# Design review: an antibody Fv against a Lentisphaerota glutaredoxin family protein

The starting design is an antibody Fv that sits mainly over loops of a glutaredoxin family protein from a Lentisphaerota bacterium. All structures and binding outcomes here are computed predictions, and none comes from an experiment.

Target: MTWQDLSRHRLVVYSTTWCPDCHRLKRVFQGRGVAFTEIDIDADAAAAERLQKATGRTAIPFVQIDDAGMIRGWHEGEPGRFSETRFLEEAEALLKGVGKA

Starting design: VH: DVQLQESGPSLVKPSQTLSLTCSVTGDSRNSLLWSWIRKFPGNRLEYMGYVFYSGTTVYNPSLKSRISITRDTSKNQYYLDLNSVTTEDTATYYCANVPEYYWGQGTLVTVSA VL: DIVLTQSPATLSVTPGNSVSLSCRASQSIGSYLHWYQQKSHESPRLLIKYASTRVSGIPSRFSGSGSGTDFTLSINSVETEDFGMYFCQQIGDLLFTFGGGTKLEIK

In silico complex, binder last:
């Protein structure tokens, strides 16, 4: 899956203003020409609840792809990391899983 | 029902490193970041910086190169190191979390020869 | 760096009267502003989130209003327990900042 492939999908970033990992993710999307919309989970309690139900946590960022579900917008490490390759692999896996759930 | 408590020395000499610990108890599963804030004599508050749950740090530029915020997630502890202190660093130091906005009781640190 | 300017620096009031405290931001922060109370020898207590949302357990005599650059904390019928420092905090950026505070004292 390429960034061009991903950009054909509707992307919603669950984020907030004080989230450094969210700022990093958005800079990657902008640099790759990937359009997205945002939902601020600190300002929108209903969105925070939807995120908790969907992922089991209030951690951010998460990226919703179409109606297929959500993937993390960061990768574990110390400090937290972002791998473009791993993100695209996770996006592809989510999209291939459509219809299983 | 998250509780935060600051601990560390109450007196530090100029040029030394001020080291404080924030111990977190209770249910912190919804906490996303842990901050250090200080209150100077005269009631001015300064946001020093924070560590995000992913380990990413954000520091006040006025403290750049002097501040380090670290953590031990297995102990649920968060640490402040402030290098090369002067008497101007005398303040009450608080830790706090977000988005719950719980604060510790604060600890007064005096920088004096 | 977003600067918050609070006025007045000190506000003297007789209990039972109402007051308004001002916070002005150096640039628009939308509604990304919180209000705190800090009494002597206590930690700050969050009163108002997002300019106008009262935190659970905070008395209804406290209210907040405003957006953009101009924000107001109102206290209707001030009680003796309300005296102390009041701070605004912006959360519209990665690094939070505080206003200089308003001291509310008995007249």
């Amino acid at each position: 899956m390429t960034w061009q492939d991903l950009s054909r999908h509707r992307l919603v970033v669950y984020s907030t203003t004080w989230c450094p990992d969210c700022h990093r993710l958005k800079r990657v999307f902008q640099g790759r020409g990937v359009a997205f919309t945002e939902i601020d989970i600190d300002a929108d309690a209903a969105a925070a609840e939807r995120l908790q139900k969907a992922t089991g946590r209030t951690a951010i960022p998460f990226v919703q792809i179409d109606d297929a579900g959500m993937i993390r917008g960061w990768h574990e490490g110390e400090p937290g990391r972002f791998s473009e390759t791993r993100f695209l692999e996770e996006a592809e896996a989510l999209l291939k899983g459509v219809g299983k759930a | 029902d998250v509780q935060l408590q600051e601990s560390g020395p109450s007196l530090v000499k100029p040029s030394q490193t001020l080291s404080l610990t924030c111990s977190v108890t209770g249910d912190s599963r919804n906490s996303l970041l842990w901050s250090w804030i200080r209150k100077f004599p005269g009631n001015r508050l300064e946001y020093m910086g924070y560590v995000f749950y992913s380990g990413t740090t954000v520091y006040n530029p006025s403290l750049k190169s002097r501040i380090s915020i670290t953590r031990d997630t297995s102990k649920n502890q968060y640490y402040l190191d402030l290098n090369s202190v002067t008497t101007e660093d005398t303040a009450t130091y608080y830790c706090a979390n977000v988005p719950e906005y719980y604060w510790g009781q604060g600890t007064l640190v005096t920088v004096s020869a | 760096d977003i600067v918050l300017t609070q006025s007045p620096a000190t506000l003297s009031v007789t209990p039972g009267n109402s007051v308004s405290l001002s916070c002005r931001a150096s640039q628009s922060i939308g509604s990304y502003l919180h209000w705190y109370q800090q009494k002597s020898h206590e930690s700050p207590r969050l009163l108002i989130k997002y300019a106008s949302t009262r935190v659970s357990g905070i008395p209804s005599r406290f209210s907040g209003s405003g957006s953009g650059t101009d924000f107001t904390l109102s206290i209707n019928s001030v009680e003796t327990e309300d005296f102390g420092m009041y701070f605004c905090q912006q959360i519209g950026d990665l690094l939070f900042t505080f206003g200089g505070g308003t001291k509310l004292e008995i007249k």

Binder residues carry H: (heavy chain) or L: (light chain), and target residues have no prefix. Numbering is sequential along each chain.

Target W18 lies at the centre, surrounded by H:L32, H:L33, H:F52, H:V98, H:P99, L:L94 and L:F96. CDR-H2 covers P20 and D21 and reaches I60 and W74, while light-chain tyrosines hydrogen-bond to the acidic D40 and D42. Each round is compared with the parent sequence, the best design up to that point.

## Round 1: H:F52H+H:T56S+L:Y32H

H:F52 lies along W18 through D21, H:T56 contacts P20 and D21, and L:Y32 contacts T17 and D40. The variant scores far below the parent sequence. It cannot be placed reliably on the target, so contacts offer no explanation.

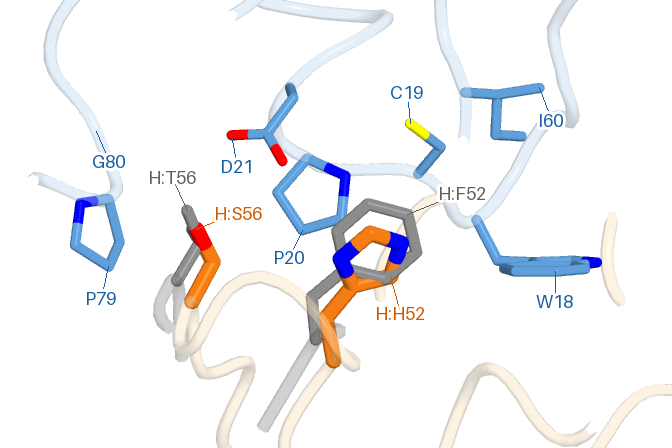
H:F52H and H:T56S near W18, P20 and D21, with old side chains gray, new ones orange and target residues blue. Throughout, dashed lines are the polar contacts of just the one model drawn; the text goes by what most predictions agree on, which may be fewer bonds.

## Round 2: H:T56K

H:T56 rests against P20 and hydrogen-bonds to D21. Lysine gives a predicted loss. It forms a salt bridge with D21 but approaches the positive R24, and H:V58 loses P20. Repulsion and disturbed packing may outweigh the new pairing.

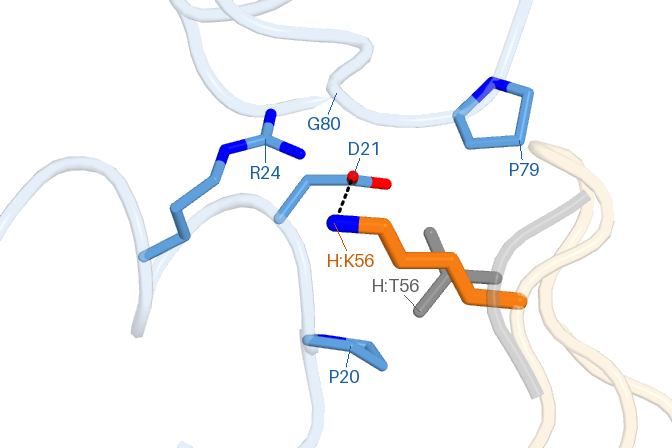
H:T56K with P20, D21 and R24.

## Round 3: H:R29M+L:G92K+L:D93E

H:R29 grazes T58, L:G92 grazes T17, and L:D93 brushes T17 and W18. The variant scores level with the parent sequence and is not kept. The replacements remain peripheral, which probably explains the tolerance.

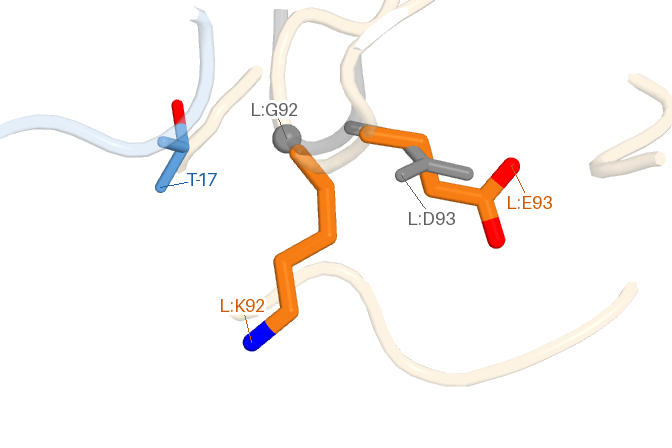
L:D93E and L:G92K beside T17.

## Round 4: H:Y53L+H:G55S+L:Y50S

H:Y53 contacts A59 and hydrogen-bonds to W74 and the I60 backbone. H:G55 skims E78 through G80, and L:Y50 engages D42 and A43. The predicted loss is large. Leucine still meets A59 and W74, but both tyrosines' hydrogen bonds disappear. That may contribute, though no change is isolated.

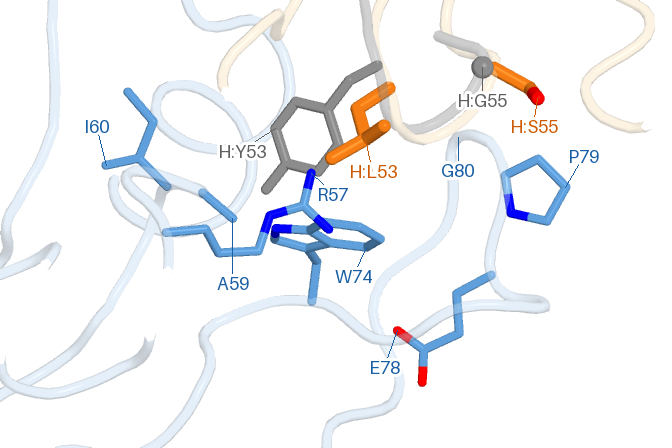
H:Y53L and H:G55S near A59, I60, W74 and P79.

## Round 5: L:I91N

In CDR-L3, L:I91 hydrogen-bonds to T17 through its own backbone. Asparagine makes a better predicted binder and enters the parent sequence. It retains that bond and adds contact with W18, although H:Y50 and L:Y50 lose bonds to the target backbone. A compact polar side chain may fit beside W18 better than a branched one.

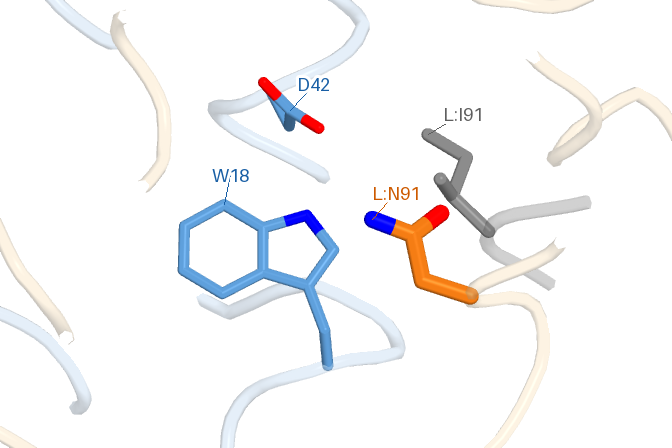
L:I91N with W18 and D42.

## Round 6: H:L32S+H:S54H+L:Y32F

H:L32 lies against W18 and I60, H:S54 hydrogen-bonds to D21, and L:Y32 touches T17 and bonds to D40. The result is a much poorer predicted binder. Its placement is uncertain, so the cost of removing a hydrophobic side chain and hydrogen-bonding hydroxyls can only be suspected.

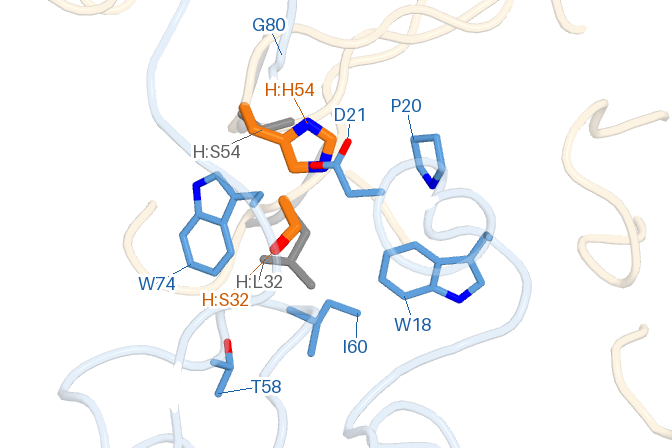
H:S54H and H:L32S, overlaid on the earlier design's pose, near W18, D21 and I60.

## Round 7: L:N91Y

L:N91 bonds to T17 and touches W18. Tyrosine scores below the parent sequence. It preserves these contacts, but H:L32 loses I60, H:P99 loses W18, and L:Y50 loses its bond to D42. The larger ring may displace its neighbours.

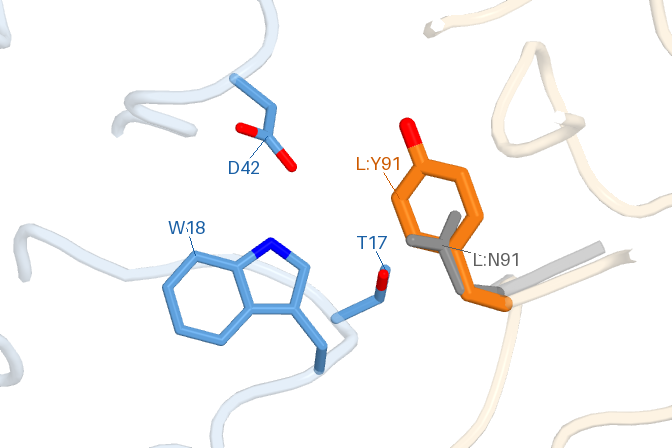
L:N91Y among T17, W18 and D42.

## Round 8: L:Y50N+L:G92Y+L:L94S

L:Y50 hydrogen-bonds to D42, L:G92 lightly touches T17, and L:L94 covers W18, C19, P20 and H23. A large predicted loss follows, with no dependable model of the complex. Losing the leucine's broad hydrophobic contact is one possible cause.

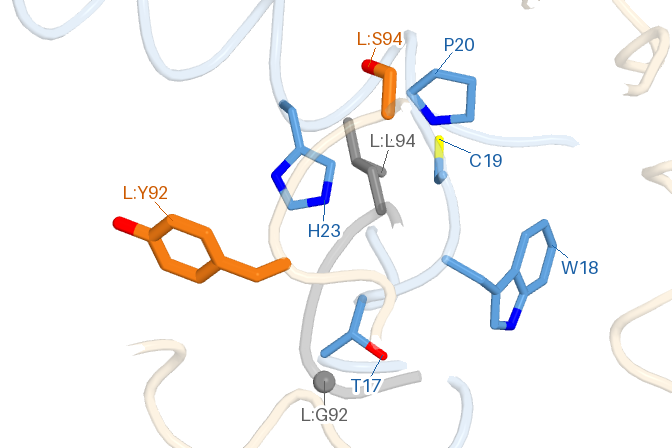
L:L94S and L:G92Y near T17, W18, P20 and H23.

## Round 9: H:S31D+H:Y53M+L:Y50W

H:S31 has no consistent partner, H:Y53 rests on A59 and W74, and L:Y50 bonds to D42. Together the changes score far below the parent sequence. Methionine loses W74, tryptophan touches D42 without a hydrogen bond, and the framework salt bridge from H:R71 to E78 disappears. Any of these could matter.

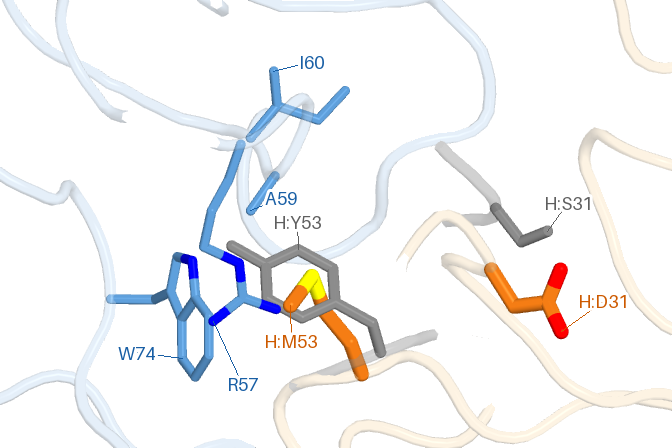
H:Y53M and H:S31D near R57, A59 and W74.

## Round 10: H:P99I

H:P99 in CDR-H3 sits against W18. Isoleucine makes a poorer predicted binder. It still reaches W18, and backbone hydrogen bonds appear elsewhere, but H:V98 loses W18 and H:L32 loses I60. Proline's rigidity may help shape this pocket.

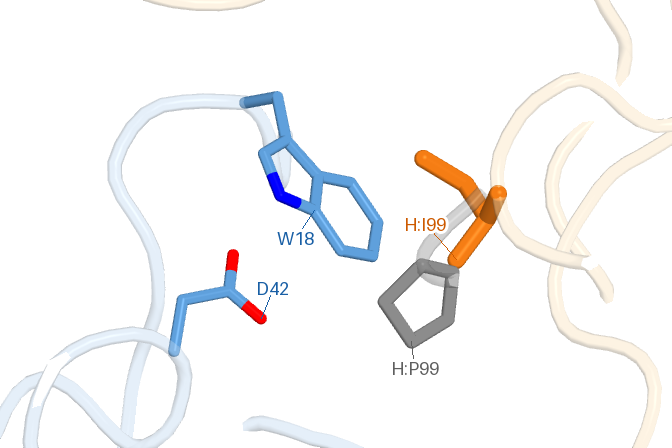
H:P99I with W18 and D42.

## Round 11: H:G55N

H:G55 in CDR-H2 brushes the loop from E78 to G80. Asparagine brings a predicted loss. It finds no stable partner, and despite new contacts elsewhere, H:Y50 loses P20 and H:R71 loses E78. Glycine's small size or backbone freedom may suit this turn.

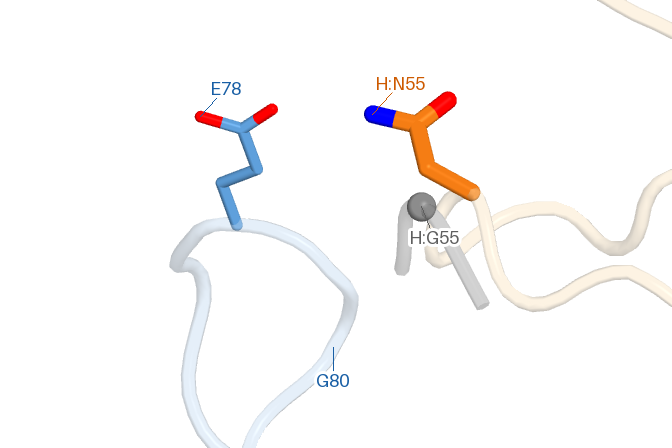
H:G55N beside E78 and G80.

## Round 12: H:N30H+H:F52Y+L:Y32K

H:N30 hydrogen-bonds to T58, H:F52 spans W18 through D21, and L:Y32 touches T17 and bonds to D40. The combination scores above the parent sequence and replaces it.

H:H30 makes no lasting contact. H:Y52 gives up W18 but hydrogen-bonds to the I60 backbone, while L:K32 bonds to T16 and forms salt bridges with D40 and D42. Both the added hydroxyl and the complementary charge plausibly help, but this round cannot divide the credit.

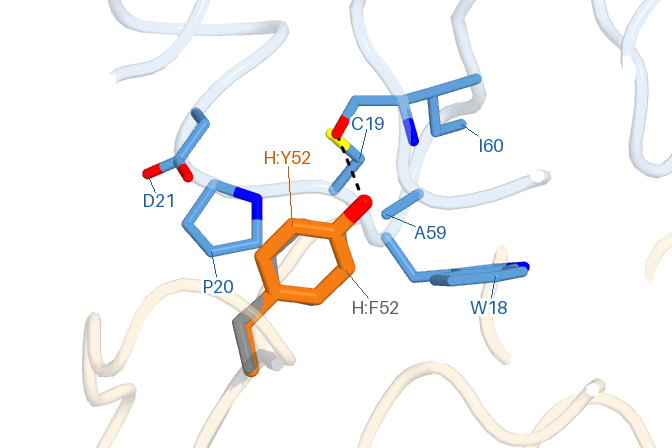
H:F52Y with C19, P20, D21 and I60.

## Round 13: H:L32I+H:Y50E+H:Y53W

H:L32 contacts W18, T58 and A59, H:Y50 bonds to the W18 backbone, and H:Y53 lies on A59 and W74. This is a far poorer predicted binder. Isoleucine keeps W18 and shifts to I60, glutamate loses the backbone bond, and tryptophan leaves W74 for R72, H75 and E76 while bonding to I60. Charge beside W18 or excess bulk near W74 may be responsible.

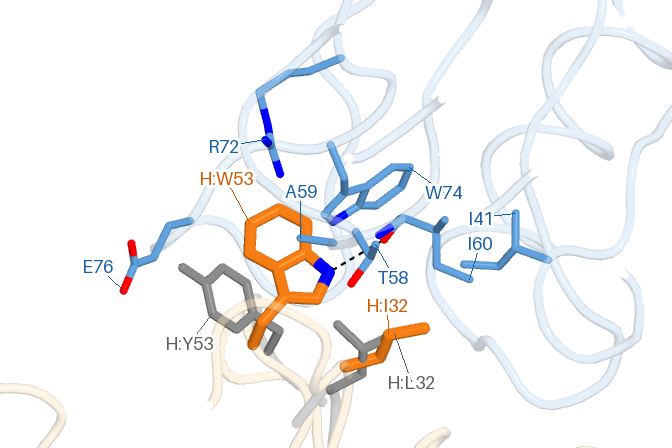
H:Y53W and H:L32I near A59, I60, R72 and W74.

## Round 14: H:H30E+L:N91H+L:L94I

H:H30 has no regular partner, L:N91 contacts T17 and W18, and L:L94 covers W18 through P20 and H23. The variant scores below the parent sequence. L:H91 lacks the T17 bond and L:I94 misses C19, suggesting a looser CDR-L3 fit.

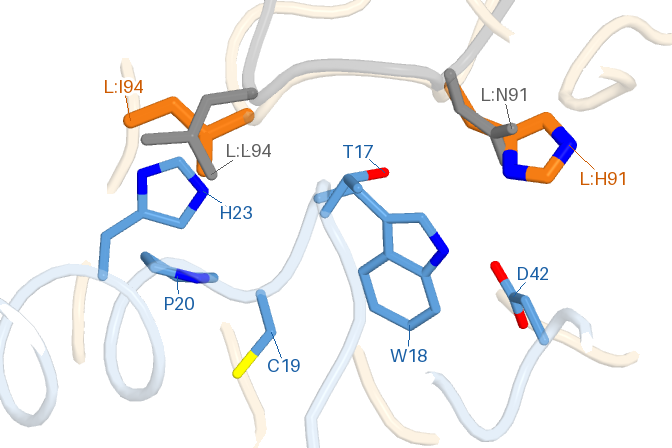
L:L94I and L:N91H with T17, W18, C19 and H23.

## Round 15: H:Y53F

H:Y53 rests on A59 and W74, by now without its starting hydrogen bonds. Phenylalanine gives a predicted gain and is carried forward. The contacts are unchanged and do not explain it, though shedding an unpaired hydroxyl may make the ring easier to bury.

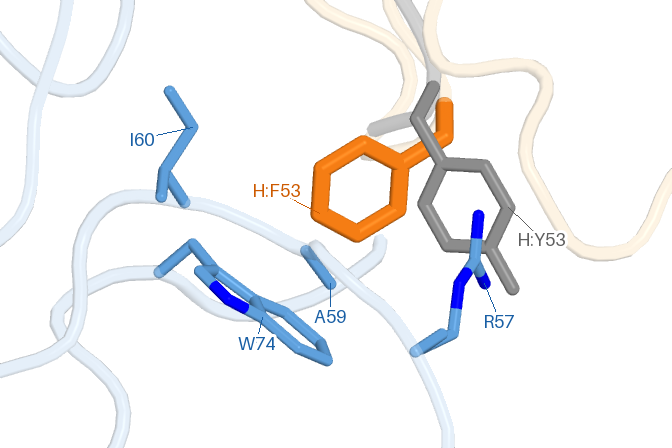
H:Y53F beside A59, I60 and W74.

## Round 16: H:Y52V

H:Y52 covers C19, P20 and D21 and bonds to the I60 backbone. Valine causes a large predicted loss. It reaches only P20, and H:P99 loses W18. The short side chain apparently cannot span this surface.

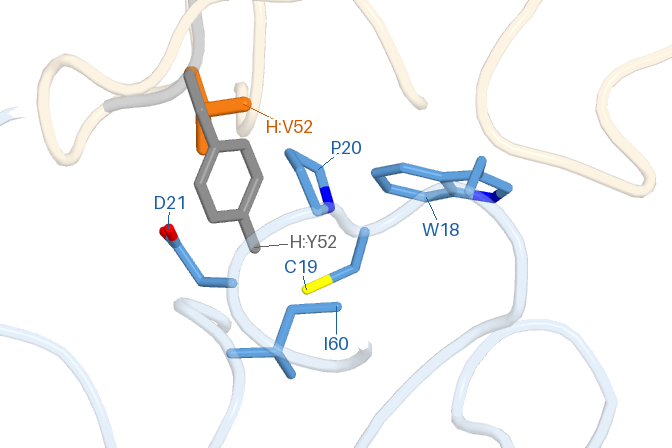
H:Y52V with W18, P20, D21 and I60.

## Round 17: L:K32L

In CDR-L1, L:K32 hydrogen-bonds to T16 and T17 and pairs with D40 and D42. Leucine scores below the parent sequence. Only its packing against T17 remains, and H:L32 loses T58. This suggests that lysine's charged tip contributes at the acidic patch.

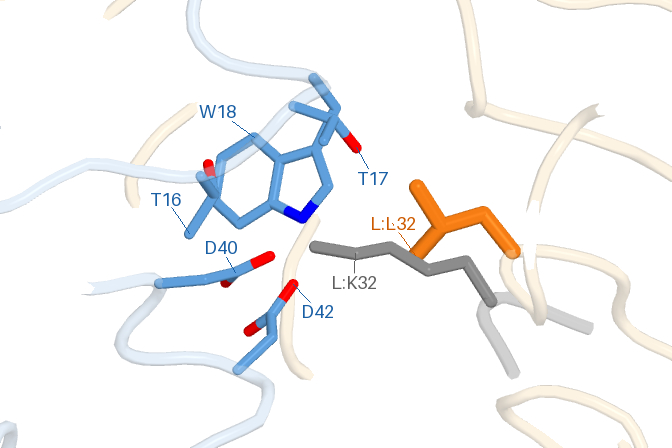
L:K32L with T16, T17, D40 and D42.

## Round 18: L:D93T

L:D93 makes glancing contact with T17, W18 and H23. Threonine leaves predicted binding essentially unchanged, and the parent sequence stays. It merely brushes T17, consistent with a tolerant edge position.

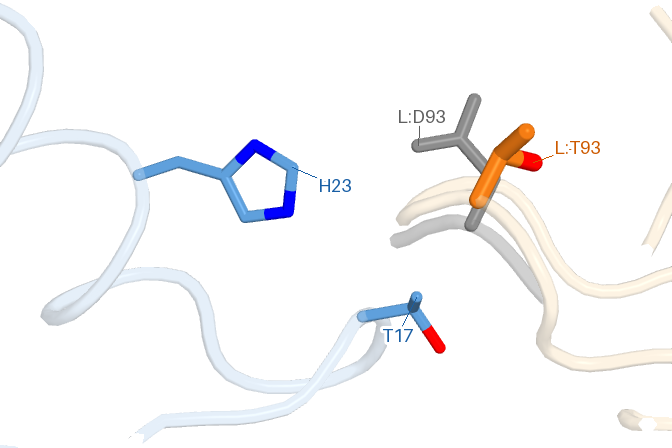
L:D93T near T17 and H23.

## The resulting design

The best design carries H:N30H+H:F52Y+H:Y53F+L:Y32K+L:I91N, from rounds 5, 12 and 15. It is a far better predicted binder than the start, and its interface is modelled with confidence.

Final design: VH: DVQLQESGPSLVKPSQTLSLTCSVTGDSRHSLLWSWIRKFPGNRLEYMGYVYFSGTTVYNPSLKSRISITRDTSKNQYYLDLNSVTTEDTATYYCANVPEYYWGQGTLVTVSA VL: DIVLTQSPATLSVTPGNSVSLSCRASQSIGSKLHWYQQKSHESPRLLIKYASTRVSGIPSRFSGSGSGTDFTLSINSVETEDFGMYFCQQNGDLLFTFGGGTKLEIK

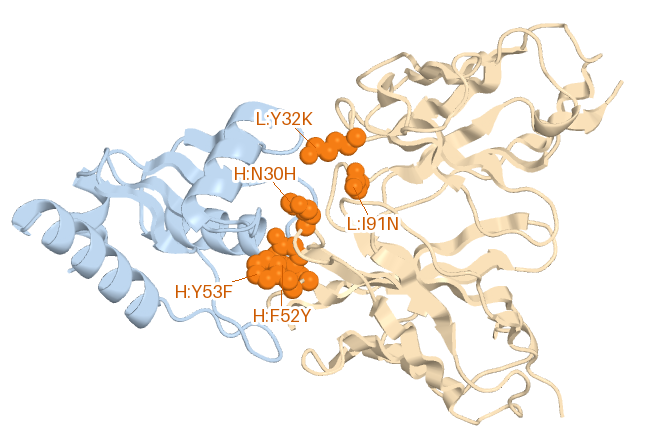
The final complex, with the target pale blue, the binder pale orange and side chains that differ from the start as orange spheres.

## What this target wants

The predictions favor a hydrophobic enclosure for W18, built from H:L32, H:L33, H:V98, H:P99, L:L94 and L:F96. Beside it, the compact L:N91 is preferred to isoleucine or tyrosine.

In CDR-H2, they favor tyrosine at H:52 to span C19 through D21 and reach the I60 backbone, and phenylalanine at H:53 against A59 and W74. The small hydroxyl residues H:S54 and H:T56 pair with D21. At the acidic D40 and D42, they favor lysine at L:32, with L:Y50 retained as a hydrogen-bond partner. H:29, L:92 and L:93 appear more permissive.

The predictions argue against valine at H:52, lysine at H:56 near R24, leucine at L:32, a bulky ring at L:91, and larger replacements for the likely loop-shaping H:G55 and H:P99. Substitutions at H:32, H:50, H:54, L:50 and L:94 occur only in combinations with predicted losses, so those residues are worth preserving, although their individual importance is unresolved.